# Charge, grease and polar contacts on a YopX family protein

Some binding sites are greasy and some are charged. This one is both. Acidic side chains sit among aromatic and aliphatic ones on neighboring strands, with a short helix and several loops at the edges. A binder has to answer the negative charges without burying polar groups that have no partner, and it has to cover the hydrophobic patches without giving up those polar contacts. The target is a YopX family protein from Eubacteriales, and the sequence shown may be only one of its domains. The binder is a 94-residue helical minibinder. Everything here, structures and binding effects alike, was computed; nothing was measured in a laboratory.

Target: MREILFKAKRKNWRDLPKEEWWVEGSYHHQTDYYGESCDKHYIIDGTETDMEGYGEHYEIDLETLCQYTGLKDKNGNRIWENDIISINTYDYMEPSEDFFGKVVYCEAWACWCIQQPDNEKPIPLCECEGSYQTDRFVEGSTFDNPELFEGE

Starting binder: MKEEEFDILKNRLIRKLQHMLDNVDMSPEDAEKIRRLIRKLEAIEYGDSDSEEALDKLLDSLREVFDETEDNEEIRLVLARLIELVEEARDESR

Predicted complex (target, then binder):
């Protein structure tokens, strides 16, 4: 069964040590609190529980929310929305084509794509595969490593 | 060329060389030449040097091993492609 996961930076993450910035789990948008309207965004880490026996809730910086693509790179790292990745392909008798860019969801095609810095059109990840082998490598993310993609 | 772009290029070269070591039959002697090439590339830093000088060091290292593997066509095809990649990057950075 494909994992359904999200990650985001915690609210006020700039005040936290770097190793505490990102949290992973289920996304929850809370719009009601004991009958009153609210607008709170959380990542719920189901591997931990609070004092009431619920998953540990982390309020998040919504602008950093990323969905898990369901794919892992060559090193076993999860590939997330807005990750910057390299893709090396290998074909037996033909020159291989390699790709570099950020992972985006293309709504028009309902699929995960790579958006290359020098190309206006994203390319579905299923079209970035080699006949014998496809290796993907997470290089960073647009949130933590903007210089890798926004090279002007 | 920016340092980040150089590092991505260098890592791309190293990854393709490692893939060749893992998947192409070669003599122990040729395998050692490729391992030494990988270590040599890893040691080349963009850092304090001119980006053109760093790219030239990558090229020189690749070309040296290309010349040393005359008897293995598969290795030479891979190295030739890597040389072309670096030549293209150098030409675009000028």
């Amino acid at each position: 069964m494909r994992e359904i996961l999200f990650k985001a930076k915690r609210k006020n993450w700039r005040d936290l040590p770097k190793e505490e910035w990102w949290v992973e789990g289920s996304y929850h948008h809370q719009t009601d609190y004991y009958g009153e309207s609210c607008d709170k965004h959380y990542i719920i880490d189901g591997t931990e529980t609070d004092m009431e026996g619920y998953g540990e809730h982390y309020e998040i910086d919504l602008e950093t929310l990323c969905q898990y693509t369901g794919l892992k790179d060559k090193n076993g790292n999860r590939i997330w929305e807005n990750d910057i990745i390299s893709i090396n392909t290998y074909d037996y008798m033909e020159p291989s084509e390699d790709f570099f860019g950020k992972v985006v969801y293309c709504e028009a095609w309902a699929c995960w794509c790579i958006q290359q810095p020098d190309n206006e059109k994203p390319i579905p990840l299923c079209e970035c595969e080699g006949s014998y082998q496809t290796d993907r490598f997470v290089e960073g993310s647009t949130f933590d490593n903007p210089e890798l993609f926004e090279g002007e | 060329m920016k340092e980040e772009e150089f590092d991505i290029l260098k890592n791309r070269l190293i990854r393709k060389l490692q893939h060749m070591l893992d998947n192409v039959d070669m003599s122990p002697e040729d395998a050692e030449k490729i391992r030494r090439l990988i270590r040599k590339l890893e040691a080349i830093e963009y850092g304090d040097s001119d980006s053109e000088e760093a790219l030239d060091k990558l090229l020189d290292s690749l070309r040296e091993v290309f010349d040393e593997t005359e008897d293995n066509e598969e290795i030479r095809l891979v190295l030739a492609r890597l040389i072309e990649l670096v030549e293209e990057a150098r030409d675009e950075s000028r």

In the starting model, helix 1 of the binder does most of the work. Its Arg12 and Lys16 face the target's Asp98, Arg15 faces Glu139, and Ile8 covers Phe100. Arg81, on helix 4, reaches the target's Pro95. Each mutant below was compared with the parent, the best design up to that point.

## 1. N23Q/R81M

Mutations N23Q, near the end of helix 1, and R81M, on helix 4, were made together, and the mutant was predicted to bind far more weakly. In the parent, Asn23 sat only at the fringe of the target's Gln133, while Arg81 packed against Pro95. The model of the mutant settled on no trustworthy arrangement, so there were no new contacts to read. Losing two peripheral contacts does not obviously explain so large a drop, and the pair cannot be separated. The parent stayed.

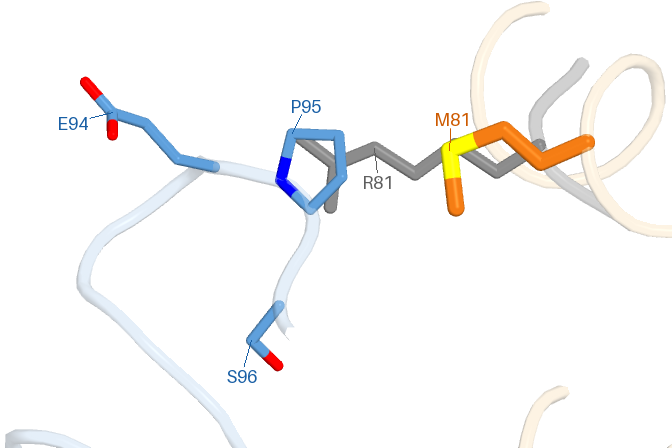
Close-up of R81M, with the old side chain in gray, the new one in orange and the target's Glu94, Pro95 and Ser96 in blue. In every panel, a dashed line is a polar contact in that particular model; the text follows the consensus of the predictions, so the two can differ.

## 2. E4Y/I8V/R12Y

This mutant changed three helix 1 positions, E4Y, I8V and R12Y, and the predicted effect was strongly negative. Glu4 had packed on the target's Glu147 and Leu148, Ile8 on Phe100, and Arg12 had formed a salt bridge with Asp98. The replacements had no reliable pose. Two rigid aromatic rings in place of flexible chains may have been hard to accommodate together, but that is an inference, and no single mutation can be blamed. The parent was kept.

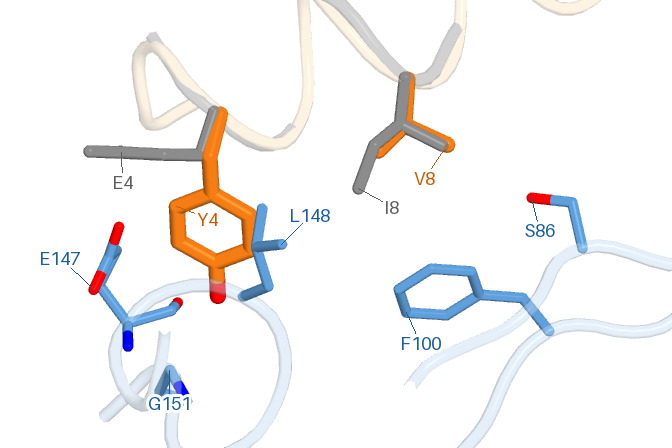
Close-up of E4Y and I8V laid onto the earlier design's pose, with the target's Ser86, Phe100, Glu147, Leu148 and Gly151.

## 3. I8V/R12K/H19W

I8V appeared again, now with R12K and H19W, and a large loss in binding was predicted. His19 had packed on the target's Tyr90 and hydrogen bonded to Gln133. Lysine at 12 keeps the positive charge that faced Asp98, so lost charge is not an explanation here. The much larger tryptophan may have fitted poorly, but the model gave no dependable pose to confirm it. The parent did not change.

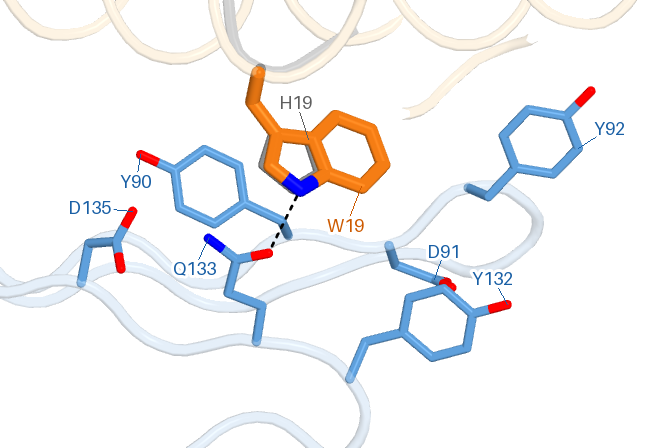
Close-up of H19W, with the target's Tyr90, Asp91, Tyr92, Tyr132, Gln133 and Asp135.

## 4. E4Y/R12D/K16I

E4Y returned alongside R12D and K16I, and the mutant was predicted to be strongly deleterious. Arg12 and Lys16 had both formed salt bridges with the target's Asp98. R12D puts a negative charge where a positive one had been, and K16I removes the other, so repulsion from Asp98 probably contributed. Again there was no convincing pose, and the share owed to E4Y is unknown. The parent remained in place.

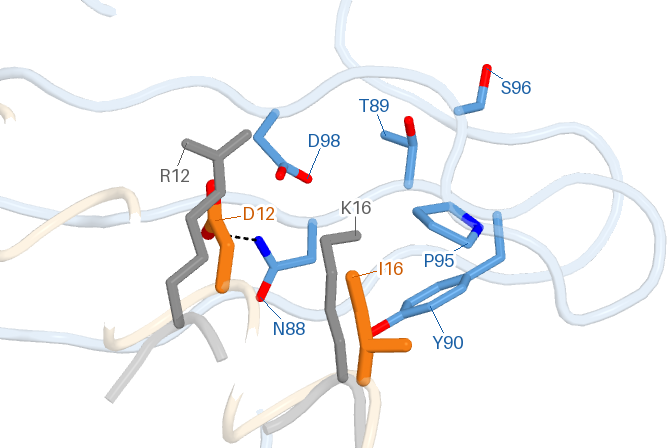
Close-up of K16I and R12D, with the target's Asn88, Thr89, Tyr90, Pro95, Ser96 and Asp98.

## 5. R12V

R12V was made alone, and it was predicted to weaken binding severely. Because nothing else changed, the loss belongs to this position. Arg12 had packed on the target's Asp98 and paired with its charge. Valine can neither form a salt bridge nor hydrogen bond through its side chain, which likely left Asp98 poorly answered, though the mutant's pose was too uncertain to show this. The parent stood.

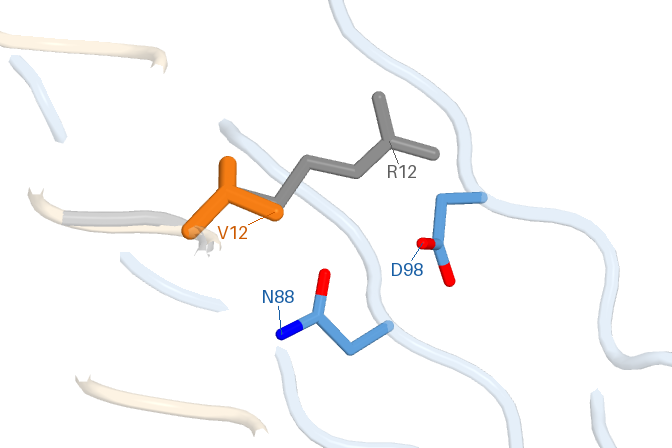
Close-up of R12V laid onto the earlier design's pose, with the target's Asn88 and Asp98.

## 6. E4A

E4A, another single mutation on helix 1, was predicted to strengthen binding. Glu4 had packed on the target's Glu147 and Leu148, but its negative charge lay close to that of Glu147. Alanine kept the packing on Leu148 and carried no charge. Relief of that repulsion is the likely reason. This mutant became the new parent.

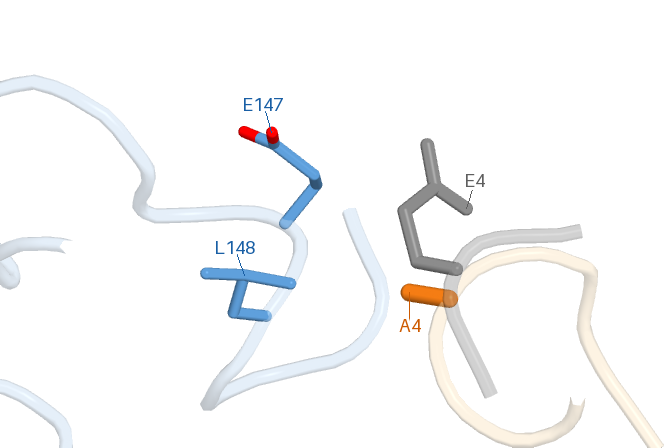
Close-up of E4A, with the target's Glu147 and Leu148.

## 7. E5R/R12N/R81Q

E5R and R12N on helix 1 were combined with R81Q on helix 4, and the mutant was predicted to bind more tightly. Glu5 had made no steady contact; Arg5 came only to the edge of the target's Phe100, Pro117, Leu148 and Gly151. Asn12 gave up the salt bridge but hydrogen bonded to Asn88 and Asp98, while Gln81 grazed Glu94 and Pro95. A neutral polar side chain may therefore serve at position 12, although the gain cannot be assigned to one mutation. All three were carried forward.

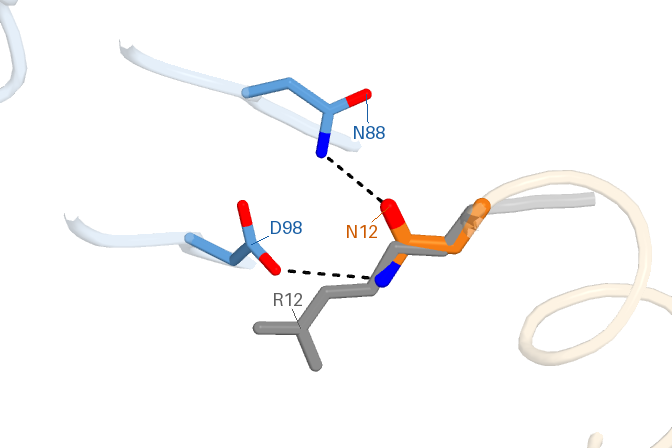
Close-up of R12N, with the target's Asn88 and Asp98.

## 8. L9F/N11K

L9F and N11K, both on helix 1, together gave a predicted gain. Neither Leu9 nor Asn11 had touched the target steadily, and Phe9 did not either. Lys11, however, formed a salt bridge with the target's Glu139. That opposite-charge pairing is a plausible source of the improvement, while the contacts say nothing about what Phe9 contributed. Nearby, Asn12 exchanged its hydrogen bond to Asp98 for one to Ser86. The double mutant became the parent.

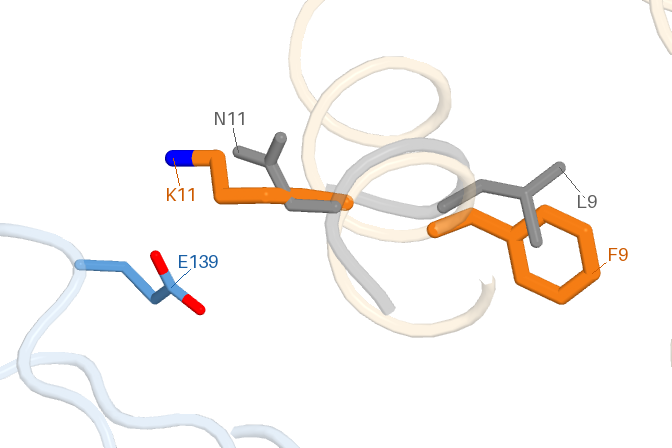
Close-up of N11K and L9F, with the target's Glu139.

## 9. H19F/V24P/E32A

H19F on helix 1, V24P in the loop after it and E32A on helix 2 were predicted to be neutral as a set. Phe19 lost the hydrogen bond to the target's Gln133 but packed on Tyr90, Met93, Tyr132 and Gln133. Pro24 lost Val24's packing on Met93, and position 32 touched nothing before or after. New aromatic packing may have offset the lost contacts. The parent was retained.

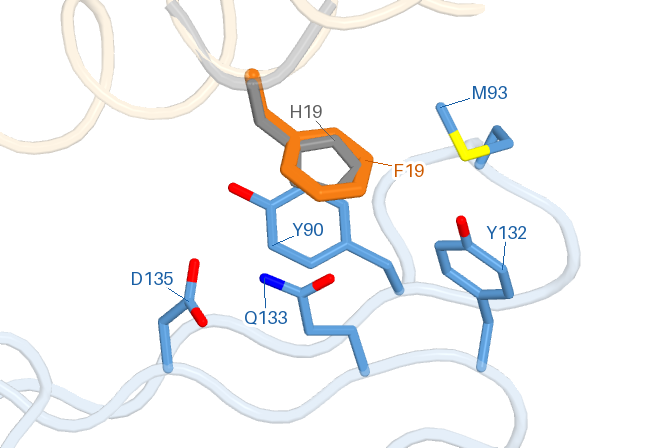
Close-up of H19F, with the target's Tyr90, Met93, Tyr132, Gln133 and Asp135.

## 10. K2N/I8V/Q81Y

K2N near the start of the chain, I8V on helix 1 and Q81Y on helix 4 were predicted to be beneficial together. Lys2 had only brushed the target's Gly151; Asn2 hydrogen bonded to the backbone of Glu147. Val8 kept its packing on Phe100 and Glu139 but lost Leu148. Tyr81 packed on Pro95 and hydrogen bonded to Asp98 and to the backbone of Ser96, where Gln81 had made only slight contact. Tyrosine offers both a ring and a hydroxyl, which suits this mixed patch, but the credit remains shared. This mutant became the parent.

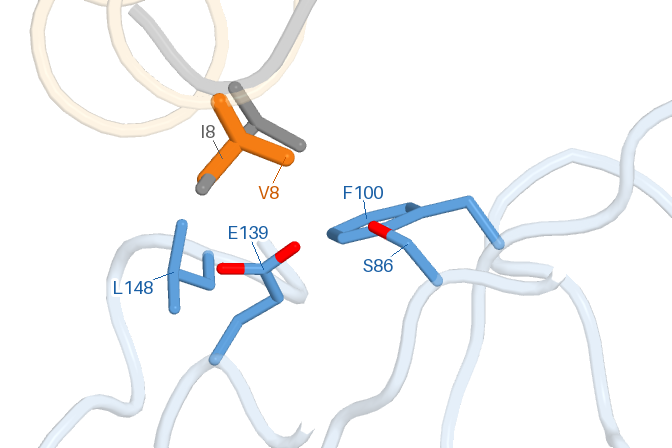
Close-up of I8V, with the target's Ser86, Phe100, Glu139 and Leu148.

## 11. K16Q

K16Q, made alone on helix 1, had no appreciable predicted effect. Lys16 had formed a salt bridge with the target's Asp98, hydrogen bonded to Asn88 and packed on Pro95. Gln16 kept a hydrogen bond to Asp98 and packed on Tyr90 instead. Retained polarity may have compensated for the missing charge. The parent was unchanged.

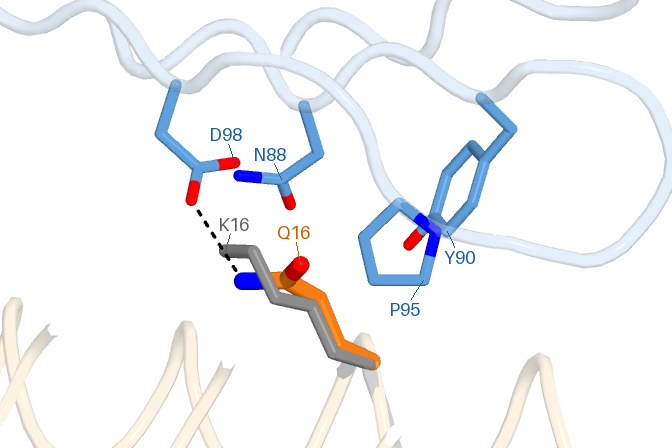
Close-up of K16Q, with the target's Asn88, Tyr90, Pro95 and Asp98.

## 12. K33V

K33V, a single mutation on helix 2, was predicted to leave binding essentially as it was. Neither Lys33 nor Val33 made steady contact with the target, which is the simplest explanation. Ala4 lost its packing on Glu147 in this model, without a noticeable predicted cost. The parent carried on.

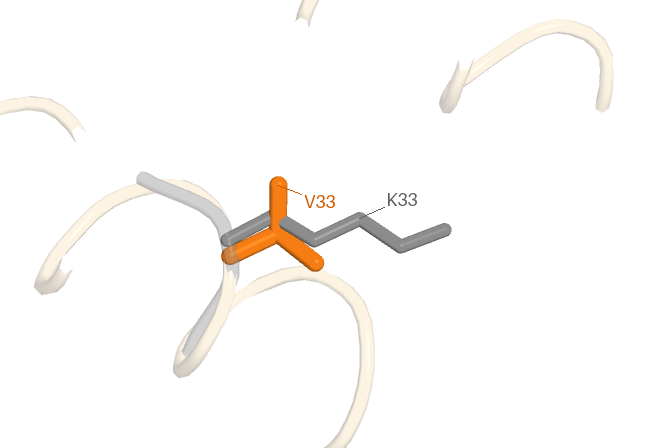
Close-up of K33V, where no target residue is close enough to be drawn.

## 13. A4I/K16H

A4I and K16H, both on helix 1, were predicted to make little difference together. Ile4 packed on the target's Glu147 and Leu148, just as Ala4 had. His16 hydrogen bonded to Asp98 and Tyr90 and packed on both, as well as on Asn88. Another polar side chain thus seemed able to replace lysine at 16, though opposing effects within the pair could be hidden. The parent held its place.

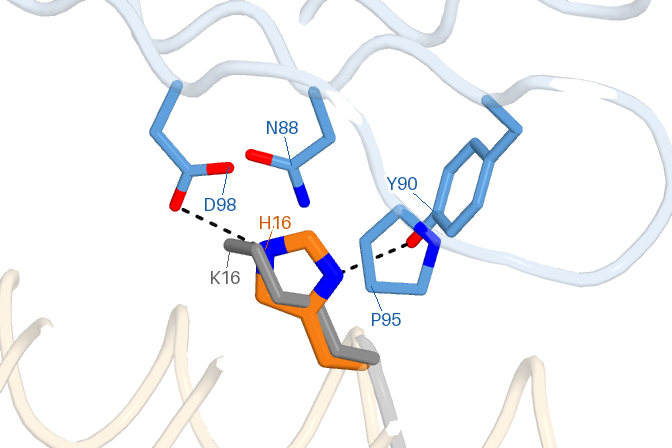
Close-up of K16H, with the target's Asn88, Tyr90, Pro95 and Asp98.

## 14. K11L/R15F

K11L and R15F, neighbors on the same face of helix 1, produced a large predicted loss. Lys11 and Arg15 had both formed salt bridges with the target's Glu139. Leu11 made no steady contact, and Phe15 kept only the packing on Phe137. Leaving Glu139 without either positive partner is the likely cause, though the two mutations were not tested apart. The parent was not replaced.

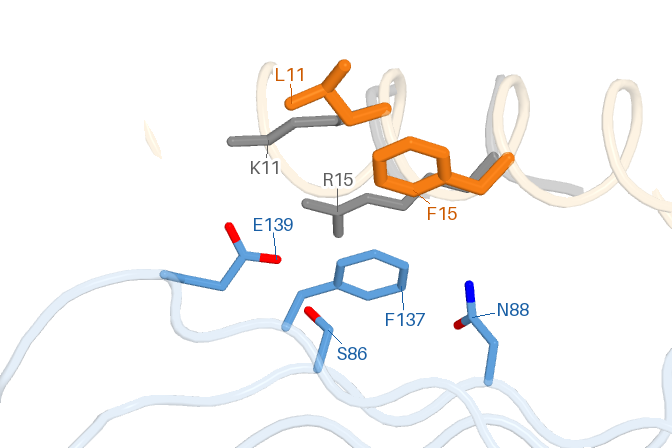
Close-up of R15F and K11L, with the target's Ser86, Asn88, Phe137 and Glu139.

## 15. A4V/V8I

A4V and V8I, each adding a little bulk to helix 1, were predicted to weaken binding. Val4 packed on the target's Glu147 and Leu148 as alanine had, and Ile8 regained Leu148 while keeping Phe100 and Glu139. Elsewhere, Asn12 and Lys16 lost hydrogen bonds to Asn88, and Tyr81 lost the one to Asp98. Those lost polar contacts may outweigh the added packing. The parent therefore remained the mutant from section 10.

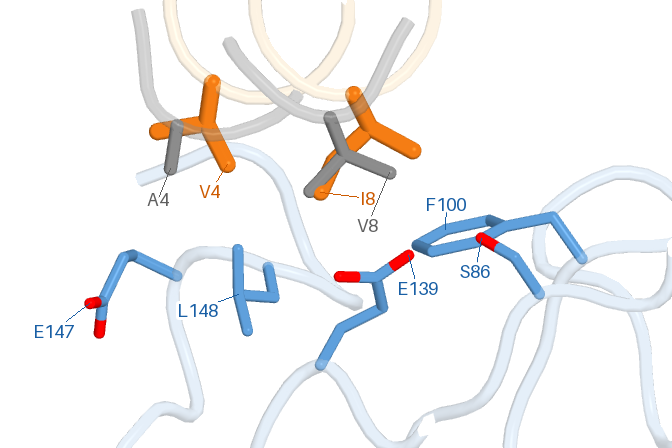
Close-up of V8I and A4V, with the target's Ser86, Phe100, Glu139, Glu147 and Leu148.

## The best design

The best design overall is that parent, carrying K2N/E4A/E5R/I8V/L9F/N11K/R12N/R81Y relative to the start. It is predicted to bind far more tightly than the starting design, through a confidently modelled interface.

Final binder: MNEARFDVFKKNLIRKLQHMLDNVDMSPEDAEKIRRLIRKLEAIEYGDSDSEEALDKLLDSLREVFDETEDNEEIRLVLAYLIELVEEARDESR

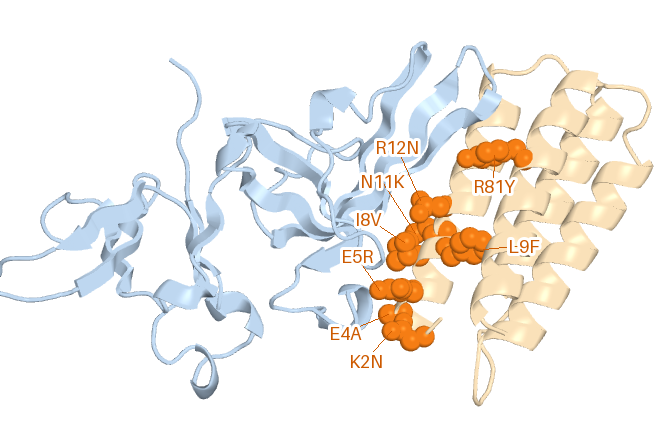
The whole final complex, with the target in pale blue, the binder in pale orange and the side chains that differ from the start as orange spheres.

## What this target wants from a binder

The predictions favor a helix 1 that matches the target's acids with positive or polar side chains and keeps its hydrophobic residues small. Positions 11 and 15 suit lysine and arginine facing Glu139; replacing both with hydrophobic residues was predicted to be costly. Position 12 needs a polar side chain near Asn88, Ser86 and Asp98. Asparagine worked there in company, while valine alone carried a large predicted loss. Position 16 looks more forgiving, accepting lysine or glutamine, and probably histidine.

Position 4, beside Glu147 and Leu148, is best left uncharged and small: removing glutamate helped by itself in the predictions, and larger residues there brought no predicted gain in any combination. Valine at 8 covers Phe100 in the best design, but it also appeared in failed combinations, so its own value is unsettled. At 19, histidine serves Tyr90 and Gln133, and phenylalanine seems tolerable.

At the edges, Asn2 and Tyr81 add hydrogen bonds around Glu147, Ser96 and Asp98, and Tyr81 also covers Pro95. Both arrived in a combined mutant, so their separate worth is unproven. The clearest things to avoid are a negative charge beside Glu147 and a purely hydrophobic side chain facing Asp98.